Edits to a nanobody against a LysR family regulator

The target was a LysR family transcriptional regulator from Burkholderiales, possibly a single domain of it.

Target sequence: MQATTASRASATRAASASHHDDDADLRAYNAVFSELGLRFRWHIETLHWLNSLEADCEKTRIALYLETCQPHLLNAYDADFLSQLIYSKKHEHCRCFMELNMR

Starting nanobody: QVQLQESGGGLVQPGGSLRLSCTASESTLGILLMGWYRQISGKERELVARISYSDRLIDYSDSVKGRFTITRDNTKNTVYLQMNSLKRGDTAVYYCNAIKYEGYLFRDIWGQGTQVTVSS

In silico complex, binder last:
Amino acid sequence: MQATTASRASATRAASASHHDDDADLRAYNAVFSELGLRFRWHIETLHWLNSLEADCEKTRIALYLETCQPHLLNAYDADFLSQLIYSKKHEHCRCFMELNMR
Amino acid sequence: QVQLQESGGGLVQPGGSLRLSCTASESTLGILLMGWYRQISGKERELVARISYSDRLIDYSDSVKGRFTITRDNTKNTVYLQMNSLKRGDTAVYYCNAIKYEGYLFRDIWGQGTQVTVSS
Repeated sequence: MQATTASRASATRAASASHHDDDADLRAYNAVFSELGLRFRWHIETLHWLNSLEADCEKTRIALYLETCQPHLLNAYDADFLSQLIYSKKHEHCRCFMELNMR
Repeated sequence: QVQLQESGGGLVQPGGSLRLSCTASESTLGILLMGWYRQISGKERELVARISYSDRLIDYSDSVKGRFTITRDNTKNTVYLQMNSLKRGDTAVYYCNAIKYEGYLFRDIWGQGTQVTVSS
């Protein structure tokens, strides 16, 4: 249970005041990908690596992934647009998941 | 298999300049970052500079900011490190690095390393 909090990305986030649950983030991202009809999924190691980039903007990490790993999607969508959409929906899912777990 | 070909190391006097280049052998599809690390004798390998495909992320270590510039030419699958105002403390083996996403995993690809020596 303690290994996820000892990751390098977790240590970096510990400097912020925010509590963070990588498993919840992973579930939220993959739910958003499914909802949008996207055919890729992230593994926990994908999320950990992206979080280790120390680029402070979560949207930048999403855009990097899209431009590099899913460039075919960018024939129809601007990377900034799609990364903003994913980011916004992911935070909706994270809020709802946290509310359910509080009950 | 992606391989990295480095060039441009050598011996320079303090205050001098060198330009390193690193070329990926194949398409950069799935390569999120390319950049340079260095290993100063007796120390662990450390980041010098790295750059993403679209310049969304450009990182420099504090010790090289303002003196080193990383650029990328995507048409040649090449990154360049322009090193100006070199100091004796910049003496190290410089390694090109690429981070490739492949099979849901991120993998480090390393060049062979090139020696940079700053000495009068």

All structures and effects on binding described here were computed, not measured. Residues are numbered sequentially along each chain, without an antibody scheme.

The starting design sat against a largely helical surface. The binder's L32 and L33 (CDR1) and I99 and F106 (CDR3) gathered around target W49, while its Y101 lay against target T46, Y65 and C69. In CDR2, S54 hydrogen-bonded to target E67, and R56 formed salt bridges with target E67 and D80. Each variant was made from the baseline, the best design up to that point.

1. The pair L32M and Y101H merited a look, because it improved predicted binding. In CDR1, flexible methionine kept leucine's contacts with target W49 and T68 and also reached L50 and L64. In CDR3, the smaller histidine retained only target C69, and binder G30 lost its backbone hydrogen bond to target T68. The added nonpolar contact may have outweighed these losses. Both edits entered the baseline.

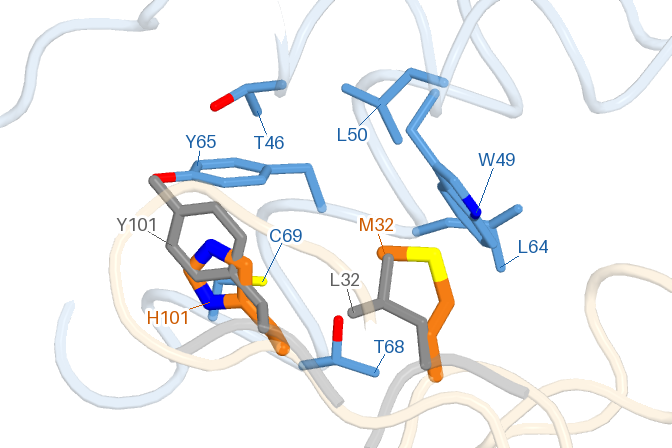
L32M and Y101H near target W49, L64 and C69, with old side chains gray, new ones orange and target residues blue. The close-ups each come from a single predicted structure, whose polar contacts are dashed; the text follows the consensus of the predictions, so the two can differ.

2. With R56F, L57E and H101E, the complex was predicted to be far less stable, and no reliable pose emerged. Phenylalanine could not replace R56's salt bridges to target E67 and D80. The glutamates, replacing residues that touched target L64 and C69, also brought negative charge to an already acidic site.

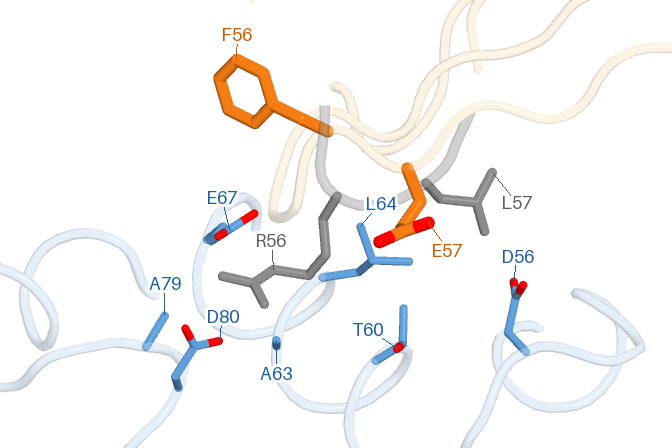
R56F and L57E, overlaid on the earlier pose, near target L64, E67 and D80.

3. Modeling suggested that, upon S54Y, R56M and F106Y, the binder lost much of its affinity. Its placement became uncertain. The CDR2 edits removed the serine hydroxyl and arginine charge that had engaged target E67, while tyrosine added a polar group where F106 had met target T46, W49 and C69.

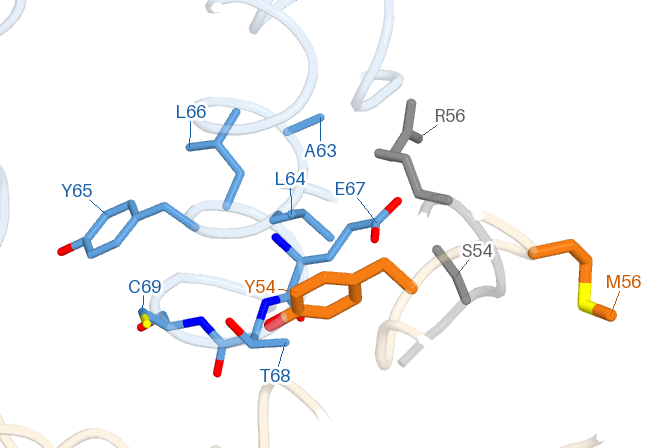
R56M and S54Y, overlaid on the earlier pose, near target A63, L64 and E67.

4. Together, I31S, M32W and R56I severely impaired predicted binding, leaving no dependable pose. Binder I31 had only grazed target T68. Likelier causes were the loss, again, of R56's salt bridges, and a rigid indole where methionine had fitted among target W49, L50, L64 and T68.

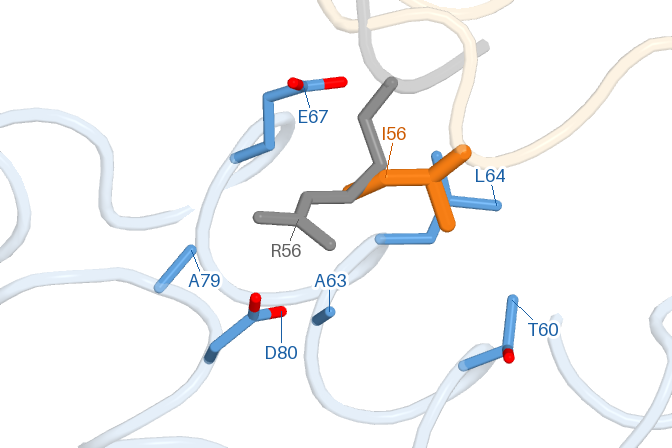
R56I near target A63, E67 and D80.

5. Given S52A, S54G and L57V in CDR2, the complex was expected to be much less stable. Its geometry was unresolved. Binder S52 had brushed target L64, and L57 had rested on it. Glycine removed the side chain that hydrogen-bonded to target E67 and may also have loosened the loop.

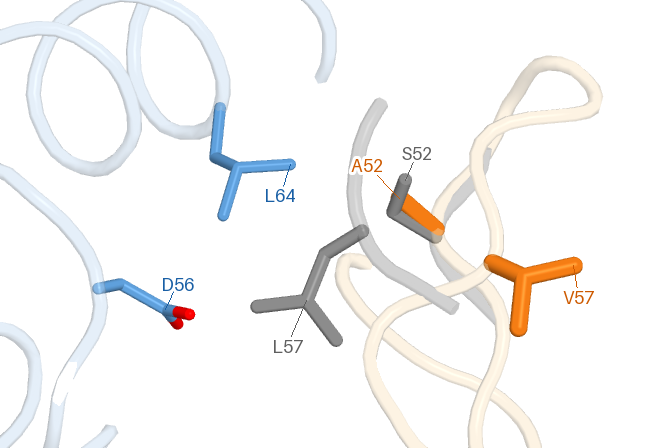
L57V and S52A, overlaid on the earlier pose, near target D56 and L64.

6. Upon M32A, Y53R and H101R, the modeled binder gained affinity. The pose shifted: alanine still touched target W49 and T68 but gave up L50 and L64, and binder R56 also left target L64. Where Y53 had skimmed target T68, R53 made a backbone hydrogen bond to target E67. Binder R101 kept the contact with target C69 and hydrogen-bonded to its backbone. These bonds and the added positive charge plausibly suited the acidic surface. All three edits were carried forward.

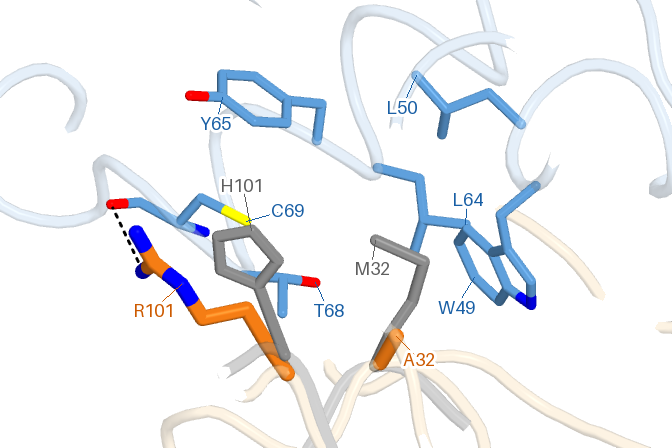
M32A and H101R near target W49, T68 and C69.

7. The combination of A32W, L33V and Y104I sharply weakened predicted binding, and no pose was trustworthy. Tryptophan may have crowded target W49 and T68, while valine shortened a side chain lying against that same W49. Isoleucine replaced a CDR3 ring that had rested on target H43 and E45, at a residue whose backbone bonded to target T46.

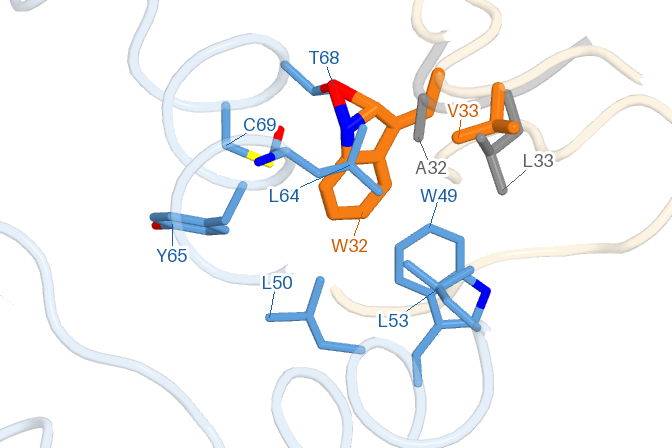
A32W and L33V near target W49 and T68.

8. Once the binder acquired D55E, L57V and R101N, the complex was predicted to be more stable. Binder position 55 made no lasting contact before or after, and valine touched target D56 as leucine had. Asparagine stayed against target C69 but lost arginine's hydrogen bond. The contacts did not explain the gain. All three edits joined the baseline, including L57V, which had fared badly with other partners in variant 5.

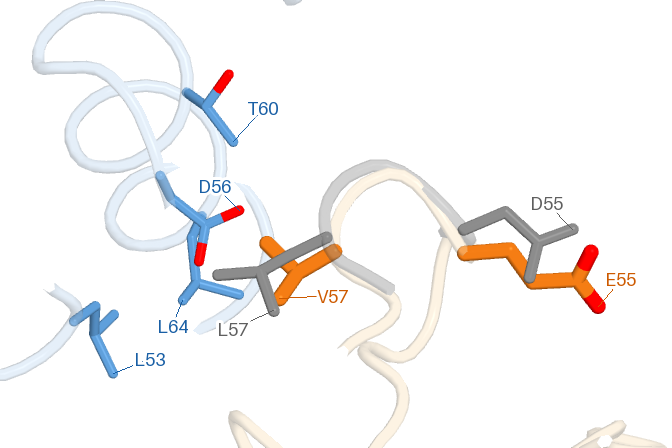
L57V and D55E near target L53, D56 and L64.

9. Modeling indicated that R53S and D59Y, both in CDR2, cost the binder much of its affinity. No clear pose remained. Tyrosine removed a like-charge pairing with target D56, which might have been expected to help. Binder R53 had bonded to target E67 through its backbone, so serine may instead have mattered through lost charge or altered loop shape.

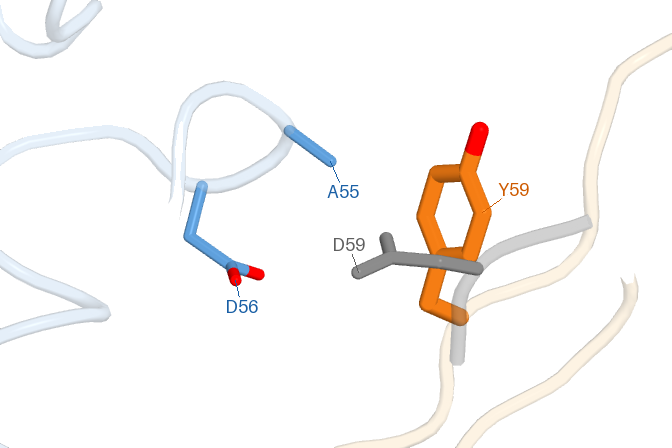
D59Y near target A55 and D56.

10. The edits S52Y and L105V greatly impaired predicted binding and left the binder without a settled position. Binder S52 had lightly touched target L64 and E67, perhaps with too little room for a ring. In CDR3, valine shortened the side chain that had leaned on target E45.

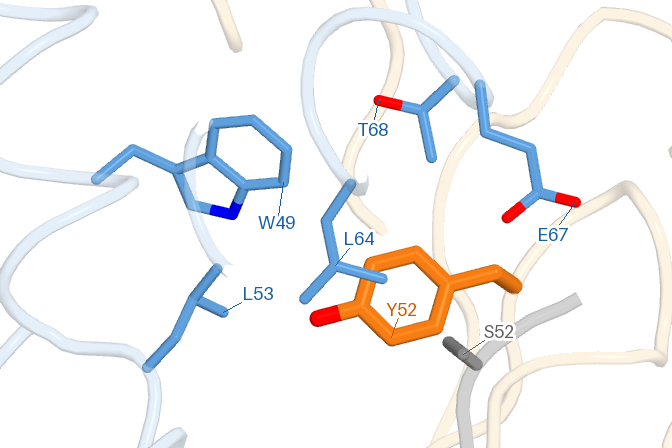
S52Y near target W49, L64 and E67.

11. With R50V, S54P and D108W, the computed complex was far less stable and its arrangement uncertain. Binder R50 had only grazed target L53, and D108 had no regular partner. Binder S54, however, had bonded to target E67 through both backbone and side chain, and proline has neither an amide hydrogen nor a hydroxyl to donate.

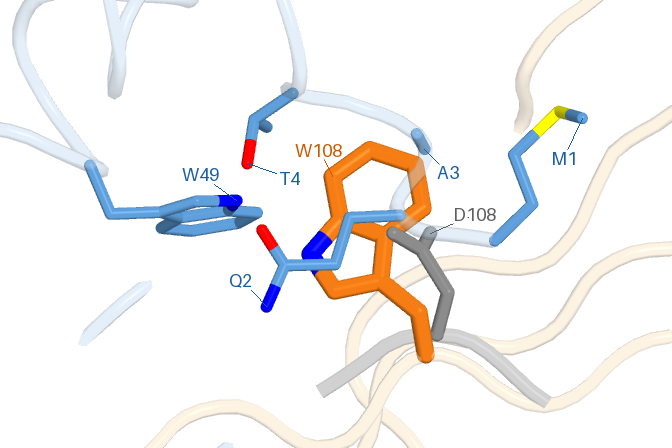
D108W, overlaid on the earlier pose, near target M1 to T4 and W49.

12. Upon L29F, N97D and F106L, predicted affinity fell steeply, with no credible pose. Binder L29 and N97 had made no steady contact in the baseline. That pointed tentatively to F106, whose flat ring had covered target T46, W49 and C69 in a way leucine might not reproduce.

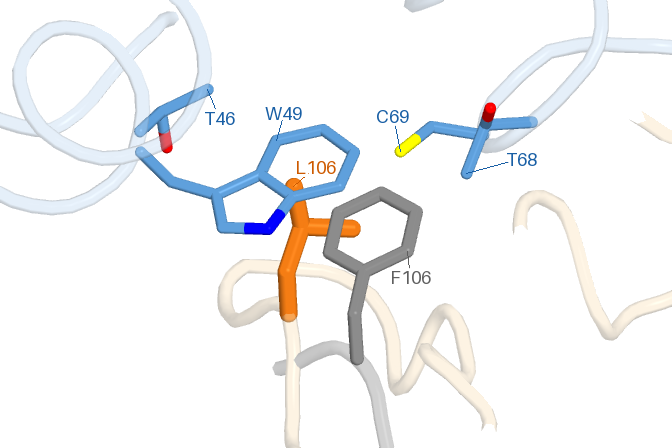
F106L near target T46, W49 and C69.

13. Combining R50K, N101R and F106D badly impaired modeled binding, and the pose could not be established. Lysine conserved the charge near target L53, and arginine had already been accommodated beside target C69 in variant 6. The strongest suspect was therefore aspartate, which put a charge where F106 had lain against target W49.

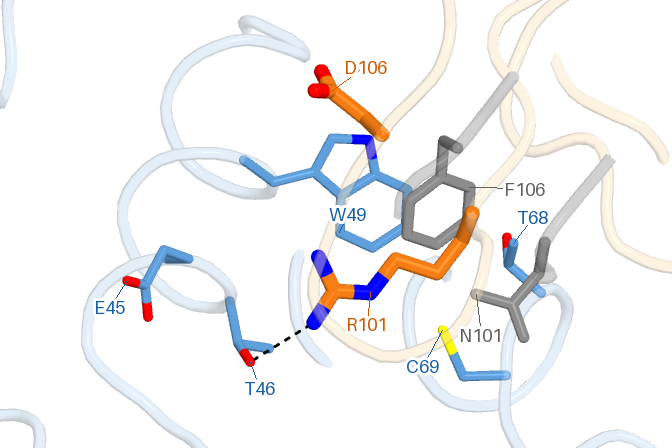
F106D and N101R near target T46, W49 and C69.

14. Given D59W, Y104F and D108V, the complex was expected to be much less stable. No convincing pose was found. Phenylalanine kept the ring that had met target H43 and E45, and removing binder D59 should have eased repulsion from target D56. The contacts offered little explanation, although all three edits made the binder's surface more hydrophobic.

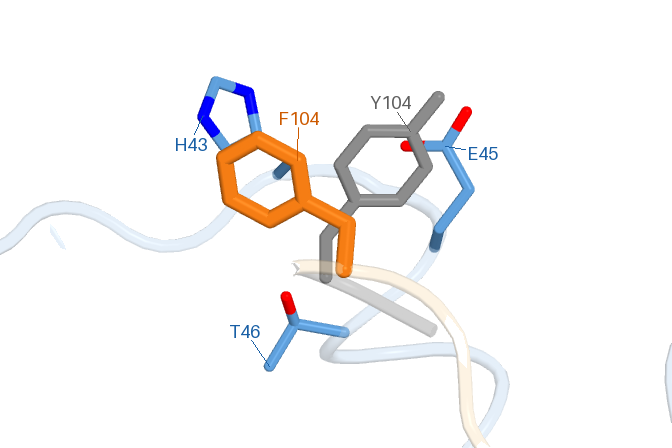
Y104F near target H43, E45 and T46.

15. Modeling suggested that, upon S52A, I99S and N101I, the binder suffered a large loss of affinity. Its position was left in doubt. Serine withdrew I99's nonpolar surface from target W49, a plausible cause. The other edits removed polar groups beside target L64 and E67 (S52A) and C69 (N101I).

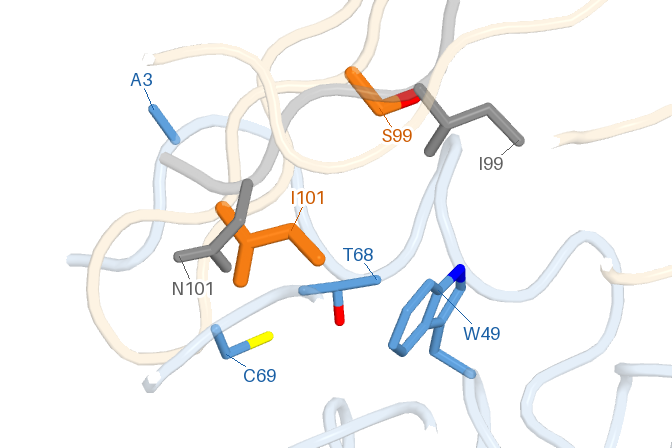
N101I and I99S near target W49, T68 and C69.

16. The set A32L, V57L and D108N strongly reduced predicted binding and gave no reliable pose. It restored the starting leucines, one beside target W49 and T68 and the other beside target D56, and neutralized a CDR3 residue with no steady contact. Both leucines had been accommodated earlier, so any crowding presumably depended on the other changes made since.

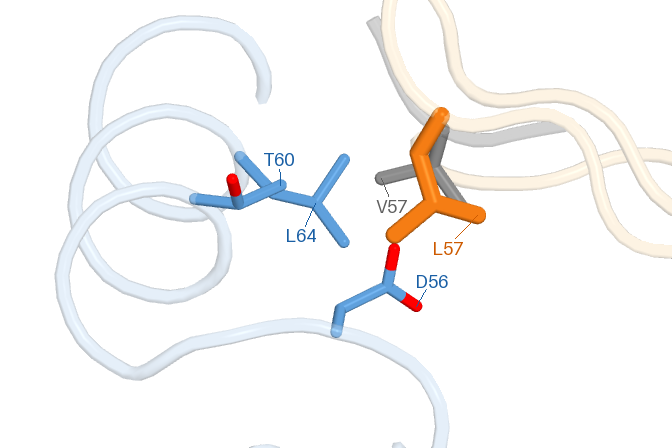
V57L, overlaid on the earlier pose, near target D56, T60 and L64.

17. With G30H, N101F and F106W, the complex was predicted to be far less stable, despite new contacts. Glycine had barely reached target T68, whereas histidine bonded to its backbone and touched target P71. Phenylalanine stayed on target C69, and tryptophan added target T68 to F106's contacts. But the pose shifted, and the backbone hydrogen bonds from binder R53 to target E67 and binder Y104 to target T46 disappeared. The larger rings may have pushed the loops out of place.

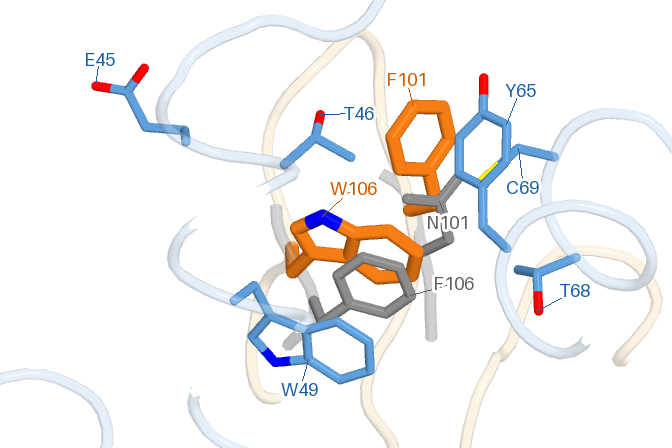
F106W and N101F near target T46, W49, T68 and C69.

18. Upon I31M, N97A and L105I, the modeled binder lost much of its affinity and had no well-defined pose. Binder I31 had skimmed target T68, N97 had lacked a steady partner, and L105 had rested on target E45. These modest contacts did not account for so large a loss.

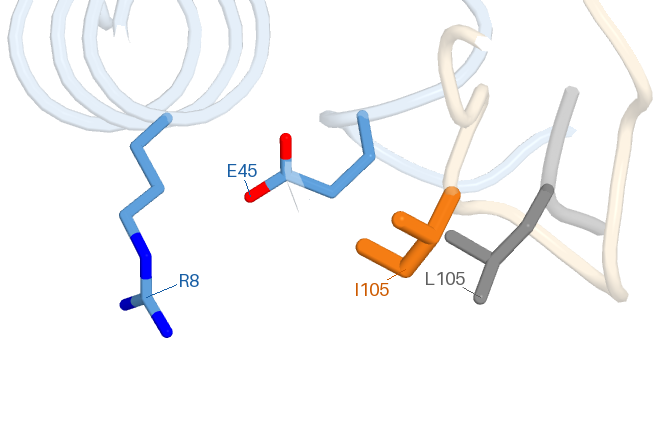
L105I near target R8 and E45.

19. Together, R50M, S54K and D108Y severely weakened predicted binding, leaving the placement uncertain. Binder R50 had scarcely met target L53, and D108 had no persistent contact. Although lysine complemented the charge of target E67, it was probably too long to reproduce serine's close hydrogen bonding.

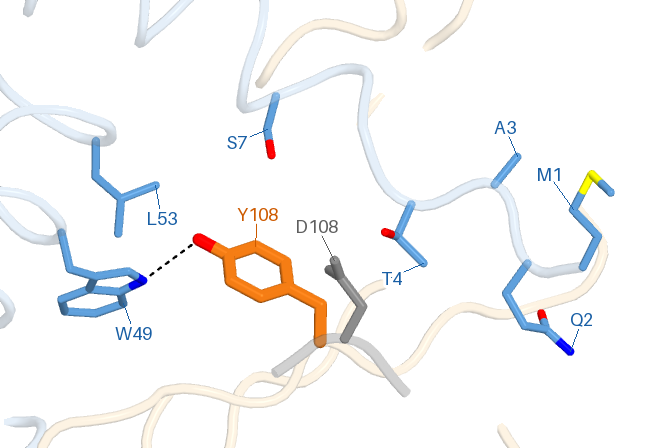
D108Y, overlaid on the earlier pose, near target M1 to T4, W49 and L53.

The best design was variant 8, which differed from the start by L32A, Y53R, D55E, L57V and Y101N. Its interface was modeled with confidence, and its predicted binding was far better than the starting design's.

Final nanobody: QVQLQESGGGLVQPGGSLRLSCTASESTLGIALMGWYRQISGKERELVARISRSERVIDYSDSVKGRFTITRDNTKNTVYLQMNSLKRGDTAVYYCNAIKNEGYLFRDIWGQGTQVTVSS

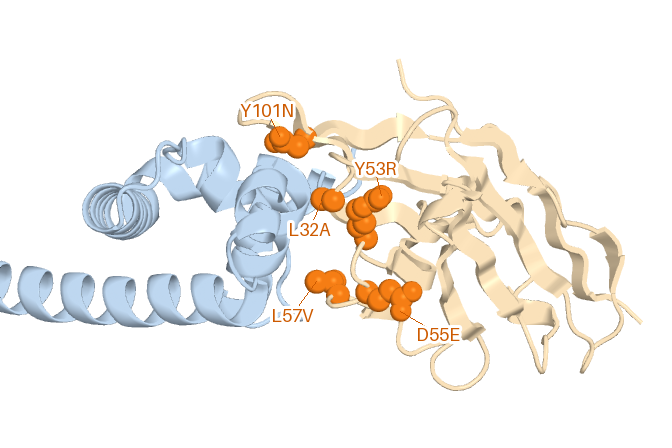
The final complex, with the target pale blue, the binder pale orange and side chains that differ from the start as orange spheres.

The predictions favored a binder that engaged two features of this target. Target W49 and its neighbors took nonpolar side chains: a small alanine at binder position 32, aliphatic L33 and I99, and the ring of F106. The acidic patch at target E67 and D80 took a positive charge from binder R56, with E67 also accepting hydrogen bonds from the small, polar S54 and the backbone of R53. Around these, binder Y104 and L105 lay against target E45, the Y104 backbone bonded to target T46, and V57 touched target D56. Binder position 101, beside target C69, carried a polar residue in every improved design.

The predictions argued against replacing binder S54, R56 or F106, placing tryptophan at position 32, or adding bulk at the expense of backbone hydrogen bonds. Variants altering peripheral binder residues such as R50, S52, D59 and D108 also fared poorly. Because edits always came in groups, these preferences remained inferences, and no single edit could be assigned the credit or blame.